User: The target is an N-acetyltransferase from Bacteroidota: MNKEVILNEAEHRFEIQNPEGIAFVEFNLFRNGIVFTHTEVPPALEGNGLAGALAKHVLEYAKAQNWEVLPLCPYIKGYIDRHDEYKSISSLHREK

The starting antibody Fv, with heavy (HC) and light (LC) chains each numbered sequentially, is: VH: EVQLQQSGAEVVRSGASVKLSCTASGFTINDLFMHWVKQRPEKGLEWIGWIVLGDVTDYVPKFQGKATMTADTSSNTAYLQLSSLTSEDTAVYYCNAAGYEDIGRLIYWGQGTLVTVSA VL: DIVMTQSQKFMSTSVGDRVSITCKASQNIGSYLAWYQQKPGQSPKLMIYSASSRATGVPDRFTGSGSGTDFTLTISNMQSEDLADYFCQQSYNMLYTFGAGTKLELK

A model of the two together, with the target as the first chain:
Amino acid sequence: MNKEVILNEAEHRFEIQNPEGIAFVEFNLFRNGIVFTHTEVPPALEGNGLAGALAKHVLEYAKAQNWEVLPLCPYIKGYIDRHDEYKSISSLHREK
Amino acid sequence: EVQLQQSGAEVVRSGASVKLSCTASGFTINDLFMHWVKQRPEKGLEWIGWIVLGDVTDYVPKFQGKATMTADTSSNTAYLQLSSLTSEDTAVYYCNAAGYEDIGRLIYWGQGTLVTVSA
Amino acid sequence: DIVMTQSQKFMSTSVGDRVSITCKASQNIGSYLAWYQQKPGQSPKLMIYSASSRATGVPDRFTGSGSGTDFTLTISNMQSEDLADYFCQQSYNMLYTFGAGTKLELK
């Protein structure tokens, strides 16, 4: 099973591609940040940790870009809830 | 279906401030990106910025310091405040709303609010 | 900023004509392009999104085409109610920019 995350700029998605389908996180860019709006794993690929791999990848990518993260997608928000190292870049988790 | 009702026309003096409102129905504004757009006849449509979740905002650079977007979840109303008004601020201002799956599709528009800045 | 250019400010047309309005992006925006119609005294109305998808309630005579940098809105069998301003808008990022508009007028 392929677990490599690629950036599909034309579709505004980070993707993991396999013969059985594509797991992905959809995003949109704003001035100094990124909005994550939807995460999907095809049923045939469920249970292989792909959503978690996507979440880690996109958050590390945003961190490397020095971007603010707006995690409107429930999966990405929940991932940040459980991983304190990303709370400082999240619009929804940042201490005031 | 989202419906957006904007506050009435304003005539204000140069140097003053004005606060426009946009009340949503059909959806809570917490589930929407609320946007503001300026339109002048000779300059077309200019994006100001958006507000989501009541307080997360992004502005086009030329409107930072000029425009302040806020929201009141209890009244389901978004606000646009324009400060230090000049004749260049005379325009129709629209609010617009989009759900998270419709980002970039400006489906729901308010009726517009004319702001006229007098000397 | 992504600059959206509509080279024609005005177009003269007649009922029944086929009209094509063009829009050019300053960079590749894929299919992240929308078209809006605005009649005098009214707010803009979304006609086409994702370059070629018709919004709900938009008649079949409106067709969007193109990708990348060059986009076209075509109105076949033009009707009197189609006289309006037409704007393109990029949604490649959330700092949306608009074309200056093309106004359709009767000959």

Model: Every structure and effect here is a computed prediction, with nothing measured in a lab.

User: Do glutamate in place of HC Asp58 and phenylalanine in place of HC Tyr100 do anything to binding at all?

Model: Not really, the prediction is neutral, so the parent sequence stays. Glutamate keeps aspartate's contacts with target Phe30 and Arg31, and phenylalanine rests against target Leu72 without needing tyrosine's hydroxyl.

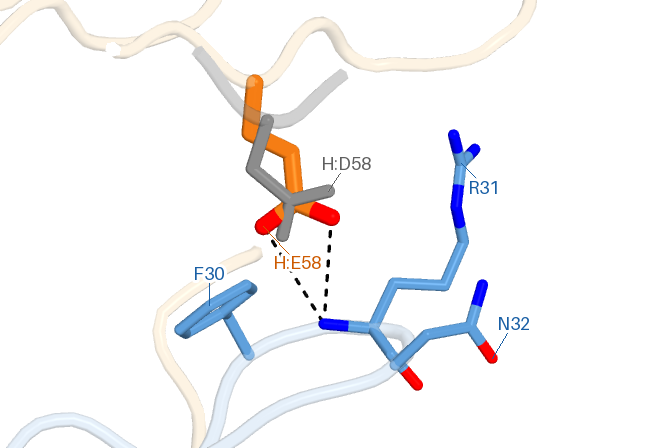
Glutamate (orange) in place of HC Asp58 (gray), with target Phe30, Arg31 and Asn32 (blue). Dashes in these pictures mark polar contacts in a single prediction; the text follows the consensus of the predictions, so the two can differ.

User: How do threonine in place of HC Leu53 and arginine in place of LC Tyr32 affect the bound state?

Model: The modelled bound state is stabilised, and this becomes the parent sequence. Tyrosine hydrogen-bonds to the target backbone at Ala10 and Glu11; arginine reaches it at Glu11, His12 and Phe27. Its long, donor-rich side chain may suit that stretch, though the credit could be shared with threonine, which keeps target Leu92 and releases Leu72.

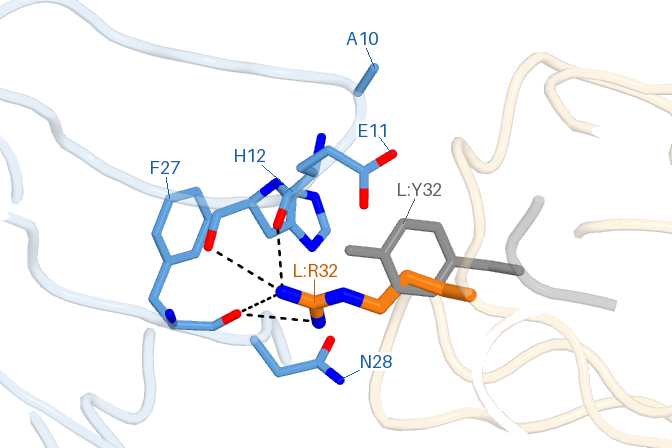
Arginine in place of LC Tyr32, with target Ala10, Glu11, His12 and Phe27.

User: Does the variant with tyrosine in place of HC Leu32 and proline in place of LC Leu95 bind more tightly than the parent sequence?

Model: Yes, more tightly by prediction, and both changes carry forward. Neither new residue steadily touches the target, and LC Leu95's contact with target Arg31 disappears. The benefit may come through loop shape, since LC Gly30 gains a backbone hydrogen bond with target Ala10.

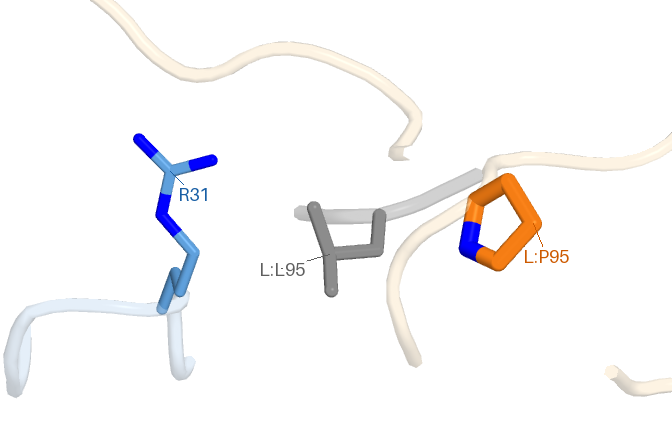
Proline in place of LC Leu95, with target Arg31.

User: Suppose it has tyrosine in place of both HC Trp50 and HC Glu101. Does it become a poorer binder?

Model: Yes, it is predicted to be far poorer, and the variant is dropped. Tryptophan spans target Phe30, Val35 and Leu70, whereas the smaller tyrosine only grazes Phe30. HC Tyr101 settles against target His38, apparently too little to repay the lost hydrophobic cover.

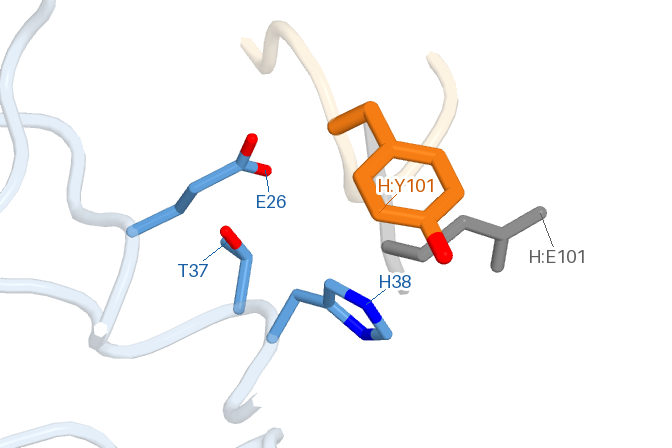
Tyrosine in place of HC Glu101, with target Glu26, Thr37 and His38.

User: With isoleucine in place of HC Tyr59 and arginine in place of LC Ser31, does it bind less well?

Model: Yes, less well in the model, so neither is kept. Isoleucine, like tyrosine, only brushes target Arg31. The likelier cost is on the LC, where the small serine hydrogen-bonds to target Glu11 and arginine, despite its complementary charge, finds no lasting contact.

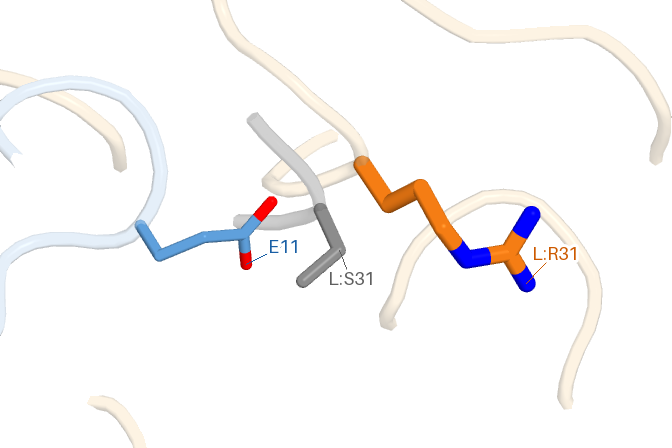
Arginine in place of LC Ser31, with target Glu11.

User: Do aspartate in place of LC Tyr92 and histidine in place of LC Tyr96 do anything to binding?

Model: Yes, they greatly weaken predicted binding and are discarded. LC Tyr92 lies against target Ala10 and His12 and hydrogen-bonds to Glu9 and His12. Aspartate retains only hydrogen bonding to His12, probably for lack of reach and ring surface. Histidine also loses faint contacts with target Asn28 and Leu29.

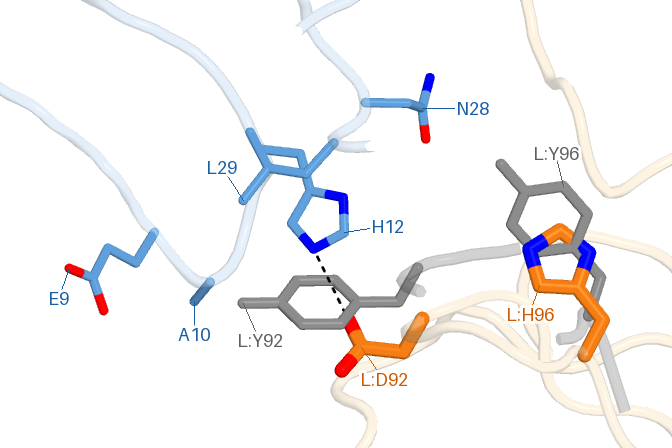
Aspartate in place of LC Tyr92 and histidine in place of LC Tyr96, with target Glu9, Ala10, His12, Asn28 and Leu29.

User: How would you characterise the bound state with aspartate in place of HC Phe33 and glutamate in place of HC Asp58?

Model: It is strongly destabilised in the prediction, so the parent sequence stands. Phenylalanine's packing against target Leu72 nearly vanishes, and a charge probably suits that greasy surface poorly. Glutamate, tolerated earlier, may contribute too, as here it loses the salt bridge and hydrogen bond to target Arg31.

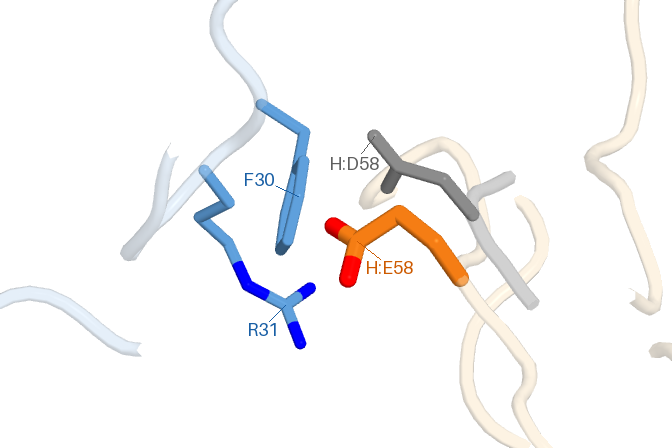
Glutamate in place of HC Asp58, with target Phe30 and Arg31.

User: Is binding tighter with leucine in place of HC Tyr59 and asparagine in place of HC Tyr100?

Model: No, it is computed to be looser, and both are dropped. Leucine skims target Arg31 much as tyrosine does. Asparagine still meets target Leu72, but a small polar amide may cover it less well than the ring of tyrosine or phenylalanine.

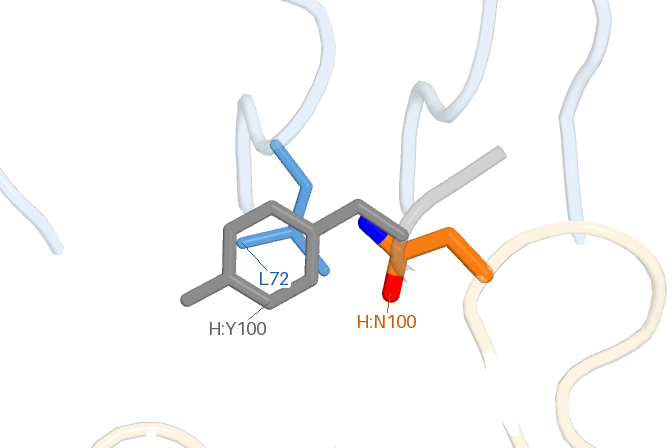
Asparagine in place of HC Tyr100, with target Leu72.

User: Suppose it has alanine in place of HC Val56 and isoleucine in place of LC Tyr96. Is it a poorer binder?

Model: Yes, it is expected to be poorer, so neither stays. Alanine still touches target Leu70 but offers less hydrophobic surface, and isoleucine loses tyrosine's glancing contacts with target Asn28 and Leu29. Either could be responsible.

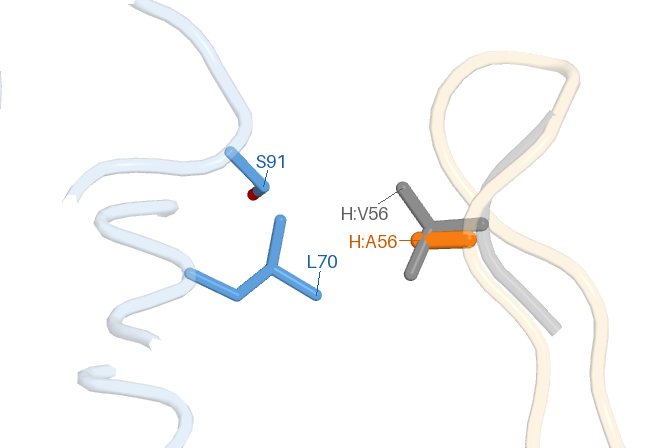
Alanine in place of HC Val56, with target Leu70 and Ser91.

User: Does the variant with tyrosine in place of LC Arg32 and leucine in place of LC Met94 bind less well?

Model: Yes, less well by prediction, and it is set aside. Leucine gains contact with target Phe30, but the restored tyrosine gives up hydrogen bonds to target His12, Phe27 and Asn28. That supports a role for arginine in the earlier gain.

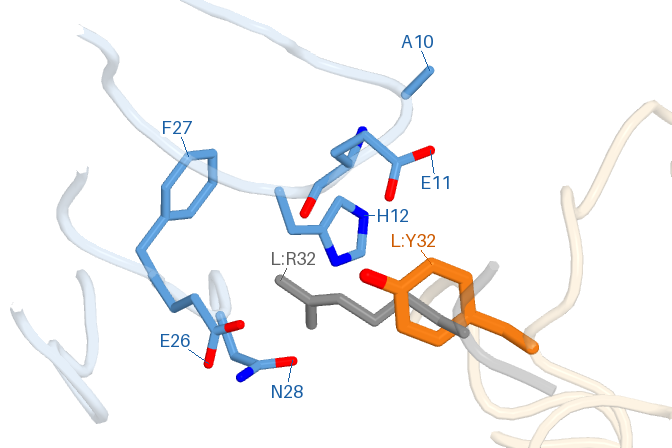
Tyrosine in place of LC Arg32, with target Glu11, His12, Phe27 and Asn28.

User: Do glutamine in place of HC Asp58 and histidine in place of LC Asn93 affect binding at all?

Model: Yes, modelled binding weakens sharply, so both are rejected. Neutral glutamine stays against target Phe30 but loses the salt bridge and hydrogen bond to Arg31, suggesting an acid fits better. Histidine, like asparagine, hardly reaches the target, though an indirect effect is possible.

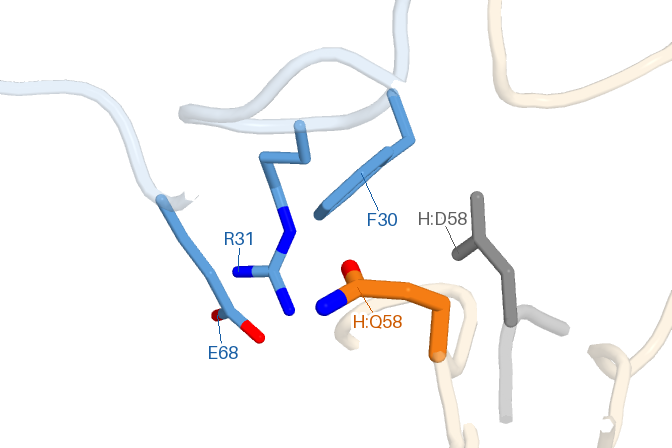
Glutamine in place of HC Asp58, with target Phe30, Arg31 and Glu68.

User: What is the impact on the bound state of tryptophan in place of HC Tyr59 and histidine in place of LC Gly30?

Model: The computed bound state is destabilised, leaving the parent sequence unchanged. Tryptophan gains packing against target Arg31. Histidine touches target Ala10 but loses glycine's backbone hydrogen bond there, while its neighbours lose bonds to target Glu11 and His12. The loop may need glycine's flexibility.

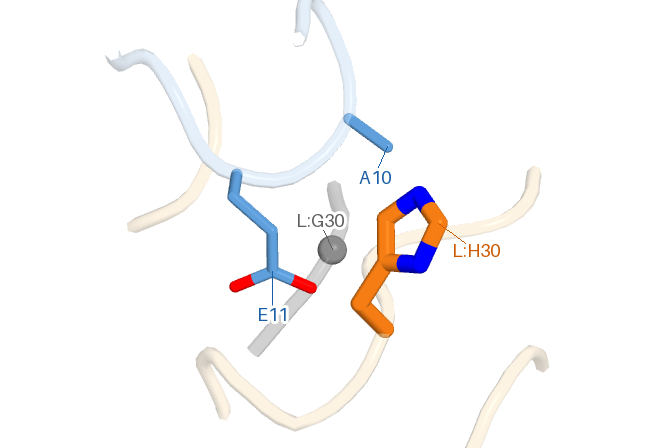
Histidine in place of LC Gly30, with target Ala10 and Glu11.

User: Does the variant with tryptophan in place of both HC Asp55 and LC Ile29 bind more tightly?

Model: No, less tightly in the model, and it is dropped. Neither position engages the target much before or after. Backbone hydrogen bonds from LC Gly30 and Ser31 to target Ala10 and Glu11 disappear, so the adjacent bulk may distort their loop.

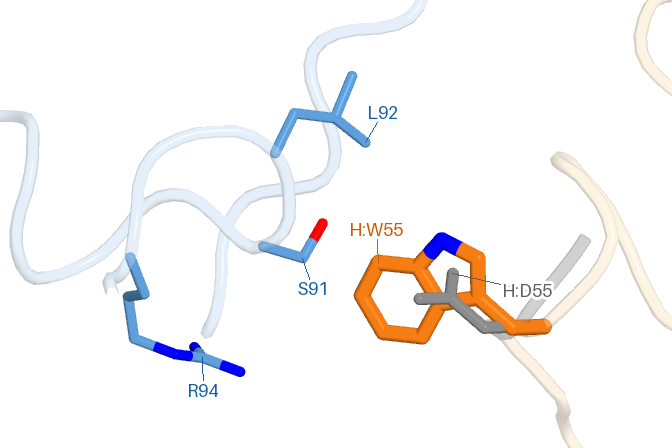
Tryptophan in place of HC Asp55, with target Ser91, Leu92 and Arg94.

User: Suppose it has threonine in place of LC Arg32 and tyrosine in place of LC Asn93. Does it become a poorer binder?

Model: Yes, a far poorer one by prediction, so neither is kept. Threonine seems too short to replace arginine's hydrogen bonds to target Glu11, His12, Phe27 and Asn28. Tyrosine also loses asparagine's light touch on target His12.

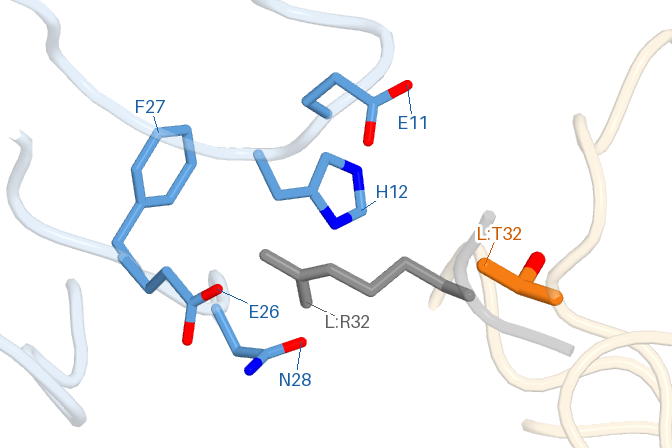
Threonine in place of LC Arg32, with target Glu11, His12, Phe27 and Asn28.

User: With tryptophan in place of HC Tyr59 and asparagine in place of HC Asp102, does it bind less well?

Model: No, it is predicted to bind better and becomes the parent sequence. Tryptophan's broad ring lies against target Arg31, which tyrosine only grazes, and this time LC Gly30 is intact. Asparagine makes no steady contact, but removing a charge could matter, so neither change earns sole credit.

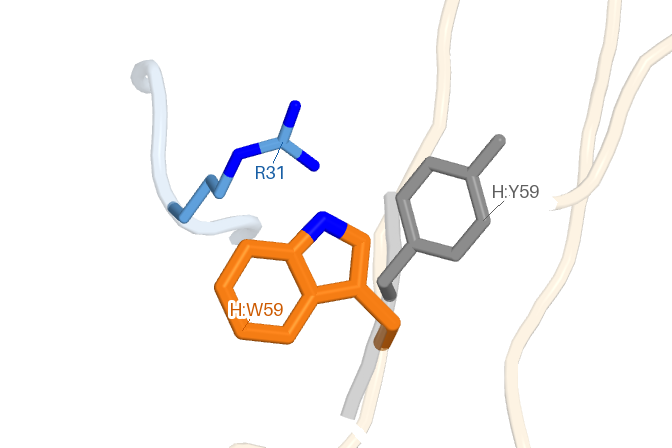
Tryptophan in place of HC Tyr59, with target Arg31.

User: Do tryptophan in place of HC Phe33 and glutamate in place of LC Tyr96 do anything to binding?

Model: Yes, they weaken predicted binding and are dropped. Tryptophan keeps target Leu72 and adds Val35, but glutamate loses contact with target Asn28 and Leu29, and LC Arg32 loses its bond to Asn28. Every variant replacing LC Tyr96 fares worse, hinting at a supporting role, though none isolates it.

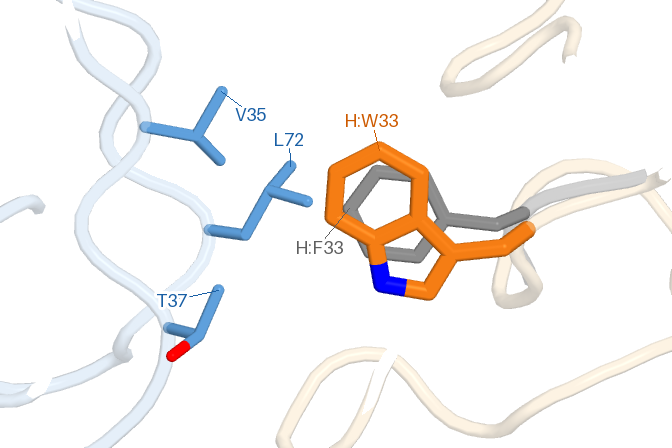
Tryptophan in place of HC Phe33, with target Val35, Thr37 and Leu72.

User: Which design is best overall?

Model: The one carrying HC Tyr32, Thr53, Trp59 and Asn102 with LC Arg32 and Pro95. Its interface is confidently modelled, and it is predicted to bind far better than the start: VH: EVQLQQSGAEVVRSGASVKLSCTASGFTINDYFMHWVKQRPEKGLEWIGWIVTGDVTDWVPKFQGKATMTADTSSNTAYLQLSSLTSEDTAVYYCNAAGYENIGRLIYWGQGTLVTVSA VL: DIVMTQSQKFMSTSVGDRVSITCKASQNIGSRLAWYQQKPGQSPKLMIYSASSRATGVPDRFTGSGSGTDFTLTISNMQSEDLADYFCQQSYNMPYTFGAGTKLELK

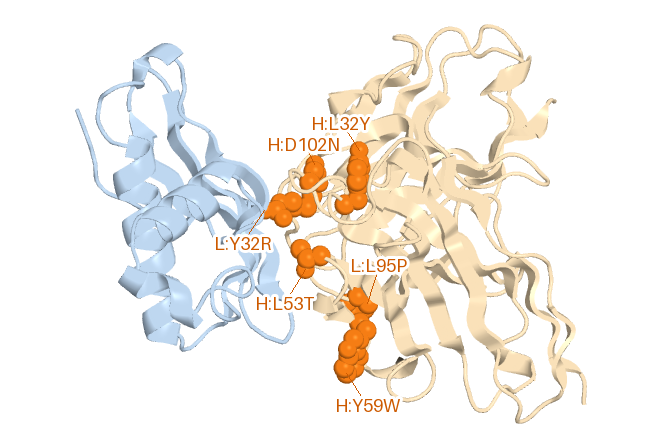
The final complex, with the target pale blue, the binder pale orange and side chains differing from the start as orange spheres.

User: What does this target want from a binder?

Model: The changes come in pairs, so individual roles are inferred. On the LC, the predictions favor hydrogen bonding to target Glu9 through His12, Phe27 and Asn28, using flexible Gly30, small polar Ser31, far-reaching Arg32 and aromatic Tyr92. On the HC, they favor rings at 33 and 100 against target Leu72, Trp50 and Val56 over target Phe30 and Leu70, and an acid at 58 plus tryptophan at 59 beside target Arg31.

They disfavor bulk at LC 29 to 31, replacing LC Arg32, Tyr92 or Tyr96, neutralising HC Asp58, and small polar side chains or reduced cover over the target's hydrophobic patch.